The target was the tRNA threonylcarbamoyladenosine biosynthesis protein TsaE from Vulcanimicrobiota bacterium.

Target sequence: MECDLGHLTLSLPDADATRALGARLAAACPPGTLILLRGPLGAGKTTLVEGVVHALGAGHAASPTFVIAREYAGGSMPVSHLDLYRLEDPREVEDLDLGAYLRADGITLVEWPDRAPGEWPADRIEVELSIDGHGRKADVTIFGALAPIVAIDHVAAS

Starting minibinder sequence: SRRYRAPLSLRERGRIFWLLITLPPEDARELVRIAREENATFEELVEVARERGIEVDLSKVPPR

Predicted complex (target, then binder):
């Protein structure tokens, strides 16, 4: 059972709004943040990732279809983008070291995280994108601690 | 140290995160810098935002 810090629903009328949400997450999320992205094909998960990468000044993102992970560098912090769409057998997860892709020095975003159930740490942000009429809706939920965001780290407490 | 402040609660940190996520990225980055450097409370960040002419919509932030 995991304690969350709240939930917010945001209306995303078009793809530019989805990219803007990505940019807002990039601005608000410090190094070490894990973001799990849920939603059907076409809901805007990769578009949101593109917004994060662009806002950080890293290279342009492409969906890592057929490749589990893509790394981005050259911006204000690195980004790991995992796309688990093609991971159909959960037992294959045992042979993958998904933990090695979780960045302490940047942001990790995971599309289709339920293809690897039980692999994700408690401290995370979950974004569920859904189709809402002619646009999209994002349900953003925070789990665990947000110490990196608000300077409630070990240095601030001493 | 310059100023000791009690650690912010998880709920207050969450409220700060929600404030930041509703702002344009350039405004959010400025407030994140202040929050980290000053260990600012939610109310202090809202005050700073308003002093700098940043529009704040509190209807999207979870209550205290």
């Amino acid at each position: 059972m995991e304690c969350d810090l709240g939930h917010l629903t945001l209306s995303l009328p078009d793809a530019d709004a989805t990219r803007a949400l990505g940019a807002r997450l990039a601005a608000a999320c410090p190094p070490g943040t894990l973001i799990l992205l849920r939603g059907p094909l076409g809901a805007g998960k990769t578009t949101l990732v593109e917004g994060v990468v662009h806002a950080l000044g890293a290279g342009h993102a492409a969906s890592p279809t057929f490749v589990i992970a893509r790394e981005y560098a050259g911006g204000s912090m690195p980004v790991s983008h995992l796309d688990l769409y093609r991971l159909e057998d959960p037992r294959e997860v045992e042979d993958l070291d998904l933990g090695a892709y979780l960045r302490a020095d940047g942001i990790t975003l995971v599309e289709w995280p339920d293809r690897a159930p039980g692999e994700w740490p408690a401290d995370r942000i979950e974004v569920e994108l859904s189709i809402d009429g002619h646009g999209r809706k994002a349900d953003v939920t925070i789990f665990g601690a947000l110490a990196p965001i608000v300077a409630i780290d070990h240095v601030a407490a001493s | 140290s310059r100023r000791y402040r009690a650690p912010l609660s998880l709920r207050e940190r969450g409220r700060i995160f929600w404030l930041l996520i509703t702002l344009p990225p350039e405004d959010a980055r400025e407030l994140v810098r202040i929050a980290r450097e000053e260990n600012a409370t939610f109310e202090e960040l809202v005050e700073v935002a308003r002093e700098r002419g940043i529009e704040v919509d509190l209807s999207k932030v979870p209550p205290r």

All structures and binding effects described here came from computation, not experiment.

The first mutant, Ile21Val, shortened a side chain in the binder's first helix that rested against Leu21, Arg24 and Leu25 on a target helix. It was predicted to weaken binding and was dropped. The mutant could not be placed reliably on the target, but isoleucine's extra methyl group may have been needed to fill this spot.

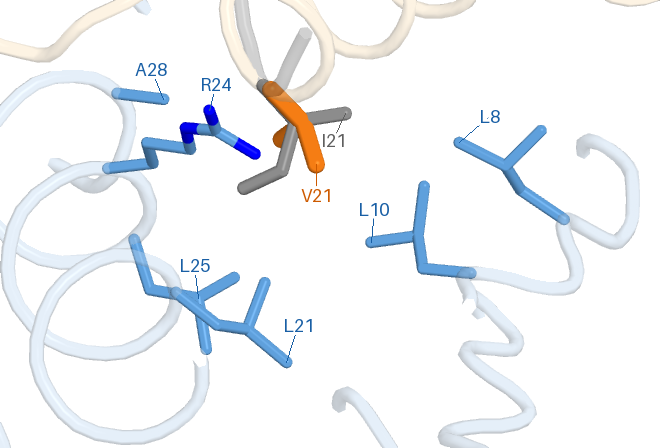
Ile21Val, with the old side chain in gray, the new one in orange, and target residues including Leu21, Arg24 and Leu25 in blue. The close-ups each come from a single predicted structure, whose polar contacts are dashed; only those that persist from model to model count as bonds in the text.

Pro7Trp put a large aromatic ring at a binder loop position that had no consistent contact with the target. Predicted binding was essentially unchanged, so proline stayed. Tryptophan found no lasting partner either, which probably left its added surface unused.

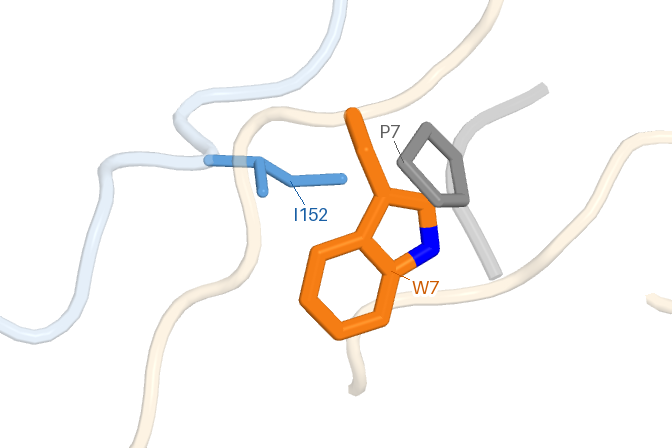
Pro7Trp, shown with target Ile152.

In another binder loop, Asn39Trp replaced a residue that only grazed target Val150. The mutation was computed to be neutral and was not kept. Tryptophan brushed target His154 and Val155, and binder Leu8 picked up target Ile152, but these peripheral contacts apparently added little.

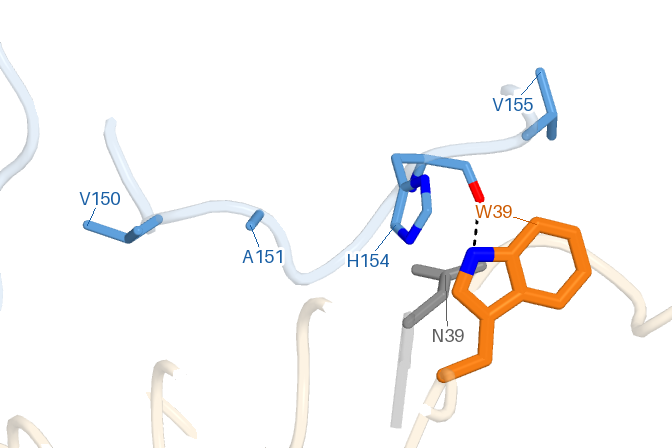
Asn39Trp beside target Val150, His154 and Val155.

Ile16Ser exchanged a first-helix residue lying against target Val150 for a small polar one. This was computed to be unfavorable, and isoleucine was retained. No dependable bound structure emerged; serine may have both given up a hydrophobic contact and made the helix less stable.

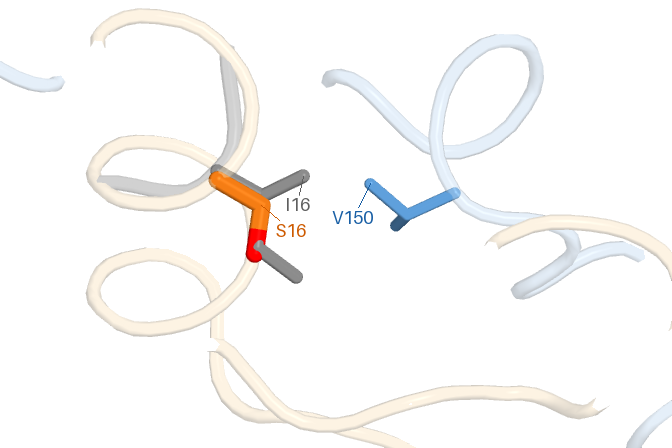
Ile16Ser overlaid on the earlier design's pose, with target Val150.

Binder Arg13, also in the first helix, lay along target loop residues Leu146, Ala147 and Val150. Replacing it, in Arg13Leu, was predicted to weaken binding, so arginine stayed. The mutant's placement was uncertain, though a shorter, branched side chain plausibly lacked the reach to follow this loop.

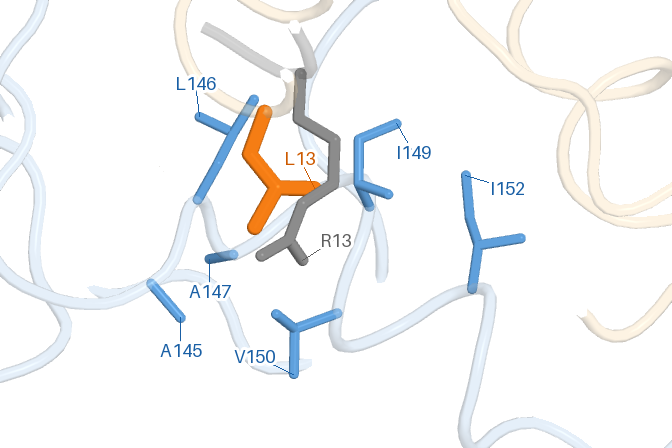
Arg13Leu near target Leu146, Ala147 and Val150.

Phe17Trp enlarged a first-helix ring nestled among target Ala28, Ile125, Ile142 and Ile149. The larger ring was computed to be unfavorable, leaving the starting sequence as the best design so far. No trustworthy arrangement of the complex was found, perhaps because the indole was too bulky for this hydrophobic pocket.

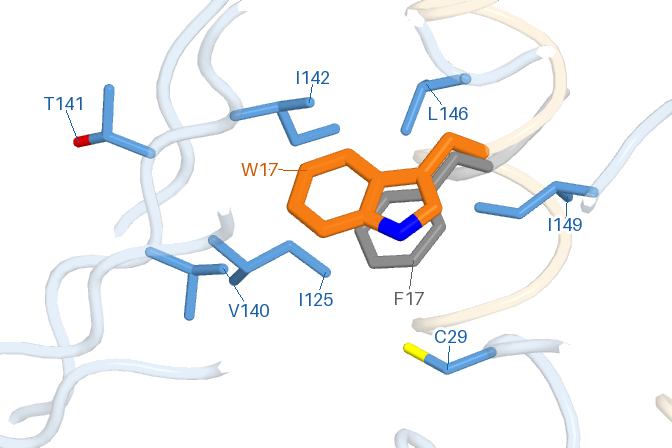
Phe17Trp overlaid on the earlier design's pose, among target Ile125, Ile142 and Ile149.

Gly14Ala added a methyl group where the first helix made only glancing contact with target Leu5 and Leu146. It was predicted to strengthen binding, and this mutant became the best design so far. Alanine sat against target Leu5, while binder Phe17 gained contact with target Leu25. The methyl probably filled a small gap, and alanine's preference for helices may also have steadied the segment.

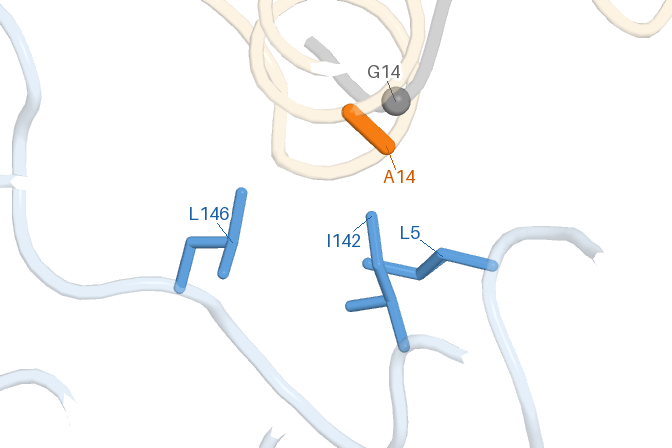
Gly14Ala with target Leu5, Ile142 and Leu146.

On that background, Thr22Leu altered the end of the first helix, where threonine scarcely reached Leu8 on a target strand. The mutation was computed to be favorable and was carried forward. Leucine made fuller contact with target Leu8, suggesting that a longer, nonpolar side chain suited this hydrophobic patch.

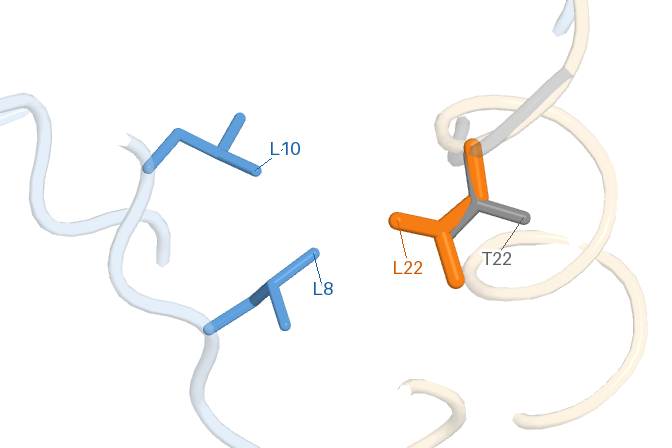
Thr22Leu facing target Leu8 and Leu10.

Leu23Val changed the adjacent binder loop residue, whose backbone formed a hydrogen bond with target Arg24. Computed binding stayed about level, and the mutation was set aside. Valine only skimmed Arg24, which now bonded to the backbone of binder Ile21. Binder Trp18 gained target Thr141, while binder Phe17 and Arg36 lost target Leu146 and Val150, respectively. The gains and losses may have cancelled.

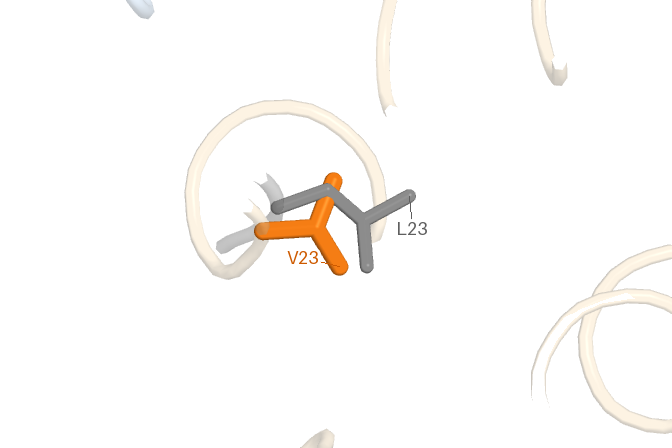
Leu23Val, with no target residue near enough to be drawn.

Near the start of the first helix, Leu10Ala trimmed a side chain that touched target Ala145 in the best design so far. Binding was predicted to strengthen, and the mutation was adopted. Alanine kept that contact, binder Arg13 reached target Pro148, and the backbones of binder Ile21 and Leu22 gained hydrogen bonds to target Arg24. Removing bulk at one end may have let the whole helix settle more snugly.

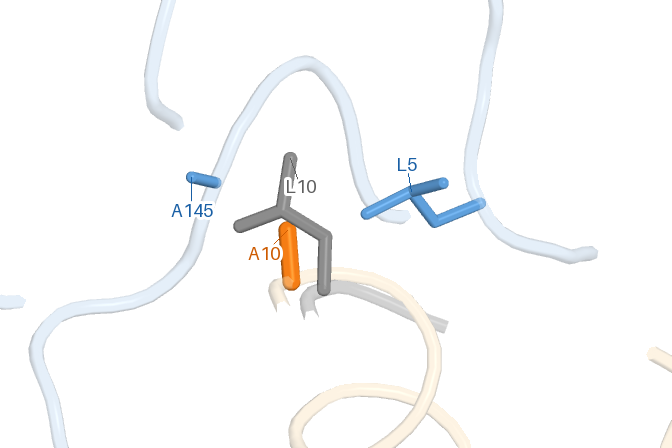
Leu10Ala alongside target Leu5 and Ala145.

Trp18Tyr swapped aromatic residues in the first helix. Tryptophan had covered target strand residues Gly6, His7, Leu8, Val140 and Ile142 and formed a hydrogen bond to the backbone of target Leu5. The swap was computed to be unfavorable and was discarded. Tyrosine covered the same residues and bonded instead to the backbones of target Gly6 and Ile142. Although binder Phe17 and Ile21 gained contacts, binder Ala10 lost target Ala145, and binder Arg13 lost both target Pro148 and a hydrogen bond to the backbone of target Leu146. Satisfying the tyrosine hydroxyl may have drawn the helix away from that target loop.

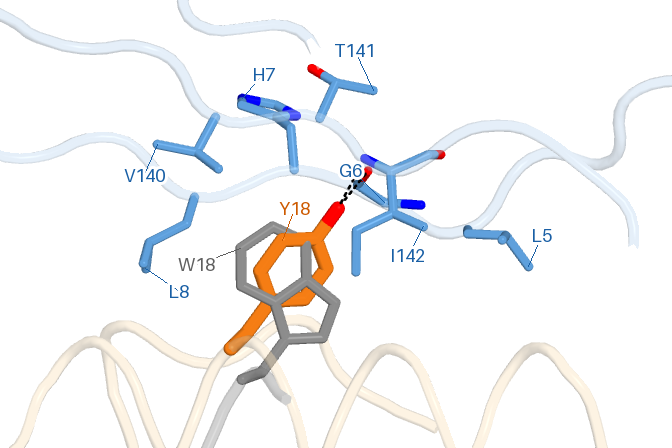
Trp18Tyr against target Leu5, Gly6, His7, Leu8, Val140 and Ile142.

Phe17Asn introduced a small amide where the binder's ring was now surrounded by target Leu25, Ala28, Ile125, Ile142 and Leu146. It was predicted to weaken binding greatly, and phenylalanine remained. The mutant had no well-defined position on the target. Asparagine would probably leave the pocket underfilled while offering polar atoms to nonpolar side chains.

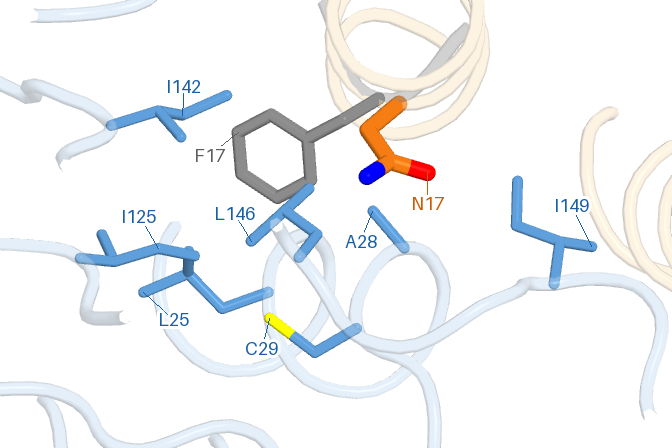
Phe17Asn overlaid on the earlier design's pose, with target Leu25, Ala28, Ile125, Ile142 and Leu146.

In the binder's second helix, Pro25Tyr replaced a proline that leaned on target Ala23 and Arg24. The predicted effect was negligible, so proline was kept. Tyrosine contacted target Ala23, Ala27 and Ala55, with a hydrogen bond to the Ala55 backbone, and binder Phe17 gained target Val140. However, the backbones of binder Ile21 and Leu22 lost their bonds to target Arg24, possibly offsetting those gains.

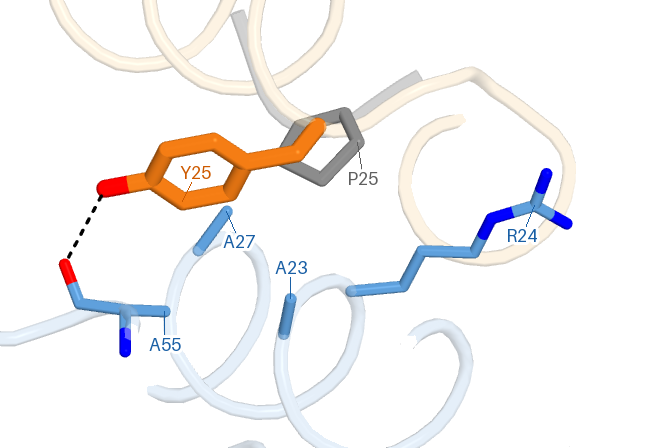
Pro25Tyr with target Ala23, Arg24, Ala27 and Ala55.

The double mutant Leu23Ile/Val32Ala changed both the loop residue whose backbone bonded to target Arg24 and a second-helix valine in faint contact with target Ala27 and Ile149. Together they were computed to be favorable, giving a new best design so far. Ile23 preserved the backbone bond, and Ala32 settled against target Ala27. Binder Phe17 and Pro25 gained target Val140 and Ala20, respectively, while binder Ala10 lost target Ala145 and binder Leu22 lost its bond to Arg24. The second helix may have fitted more closely, but neither mutation was tested alone, so neither could be given the credit.

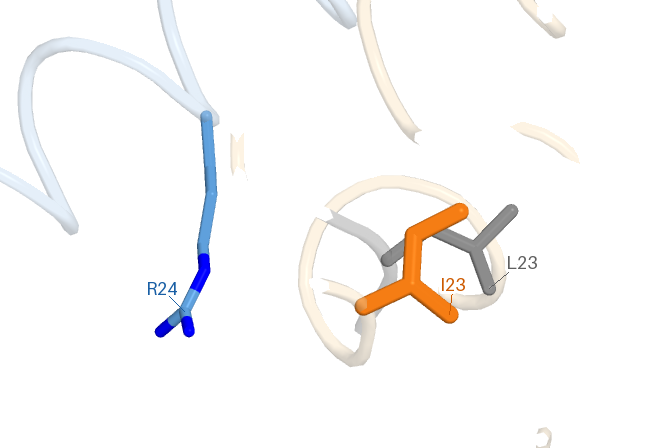
The Leu23Ile mutation of the pair, with target Arg24.

Phe17Tyr added a hydroxyl to the binder ring enclosed by target Leu25, Ala28, Cys29, Ile125, Val140, Ile142 and Leu146. This small addition was computed to be strongly unfavorable and was rejected. Tyrosine kept target Ile142 and Leu146 but traded the rest for Pro30, Ile149 and a hydrogen bond to the Ala147 backbone. Despite some gains elsewhere, binder Ile21 lost target Leu21 and Arg24, and binder Pro25 lost target Ala20. The hydroxyl probably steered the ring out of the pocket toward a polar partner. With the tryptophan and asparagine results, this suggested a site selective for both size and nonpolar character.

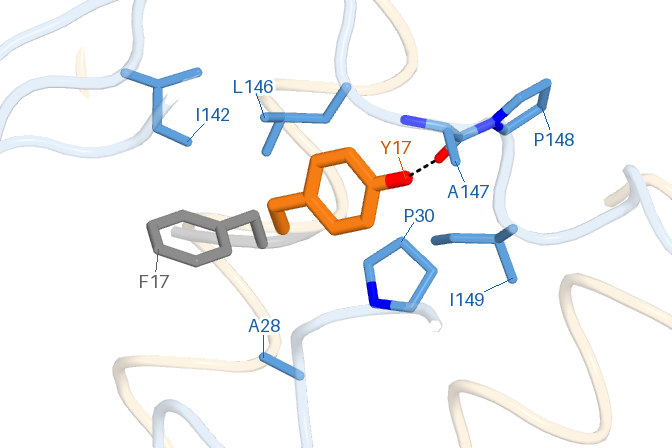
Phe17Tyr among target Pro30, Ile142, Leu146, Ala147 and Ile149.

Pro7Phe revisited the binder loop proline, which still had no persistent contact with the target. It made no appreciable difference to predicted binding and was not adopted. Like tryptophan, phenylalanine never engaged the target consistently, as expected for a position outside the interface.

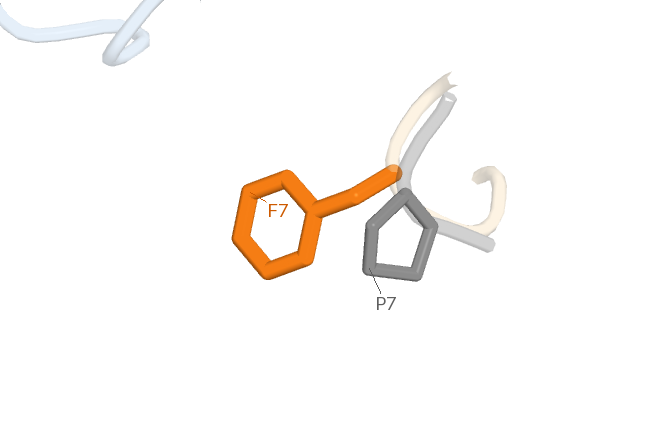
Pro7Phe, with no target residue close enough to appear.

The best design overall carried Leu10Ala/Gly14Ala/Thr22Leu/Leu23Ile/Val32Ala. It was computed to be far more favorable than the start, with a confidently modelled interface.

Final sequence: SRRYRAPLSARERARIFWLLILIPPEDARELARIAREENATFEELVEVARERGIEVDLSKVPPR

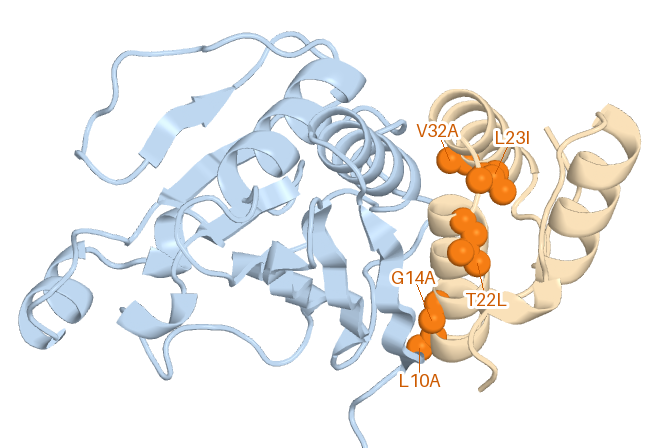
The final complex, with the target in pale blue, the binder in pale orange, and side chains that differ from the start as orange spheres.

The predictions favored a binder whose first helix carried most of the interface. Position 17 called for phenylalanine in the hydrophobic pocket, and position 18 for tryptophan spread across the target's strands and bonded to its Leu5 backbone. Around them, the preferred residues were a long arginine at 13 along the target's Leu146 loop, isoleucine at 21 against the target helix, and leucine at 22 against target Leu8. The backbone at binder position 23 held target Arg24, with binder Pro25 resting nearby. Small alanines suited positions 10 and 14, and also 32 when paired with Ile23.

The predictions argued against enlarging position 17 and especially against making it polar, as well as against tyrosine at 18, valine at 21, leucine at 13 and serine at 16. Aromatic rings at 7, 25 or 39 brought no computed benefit, and new hydrogen bonds did not help when they came at the expense of established ones.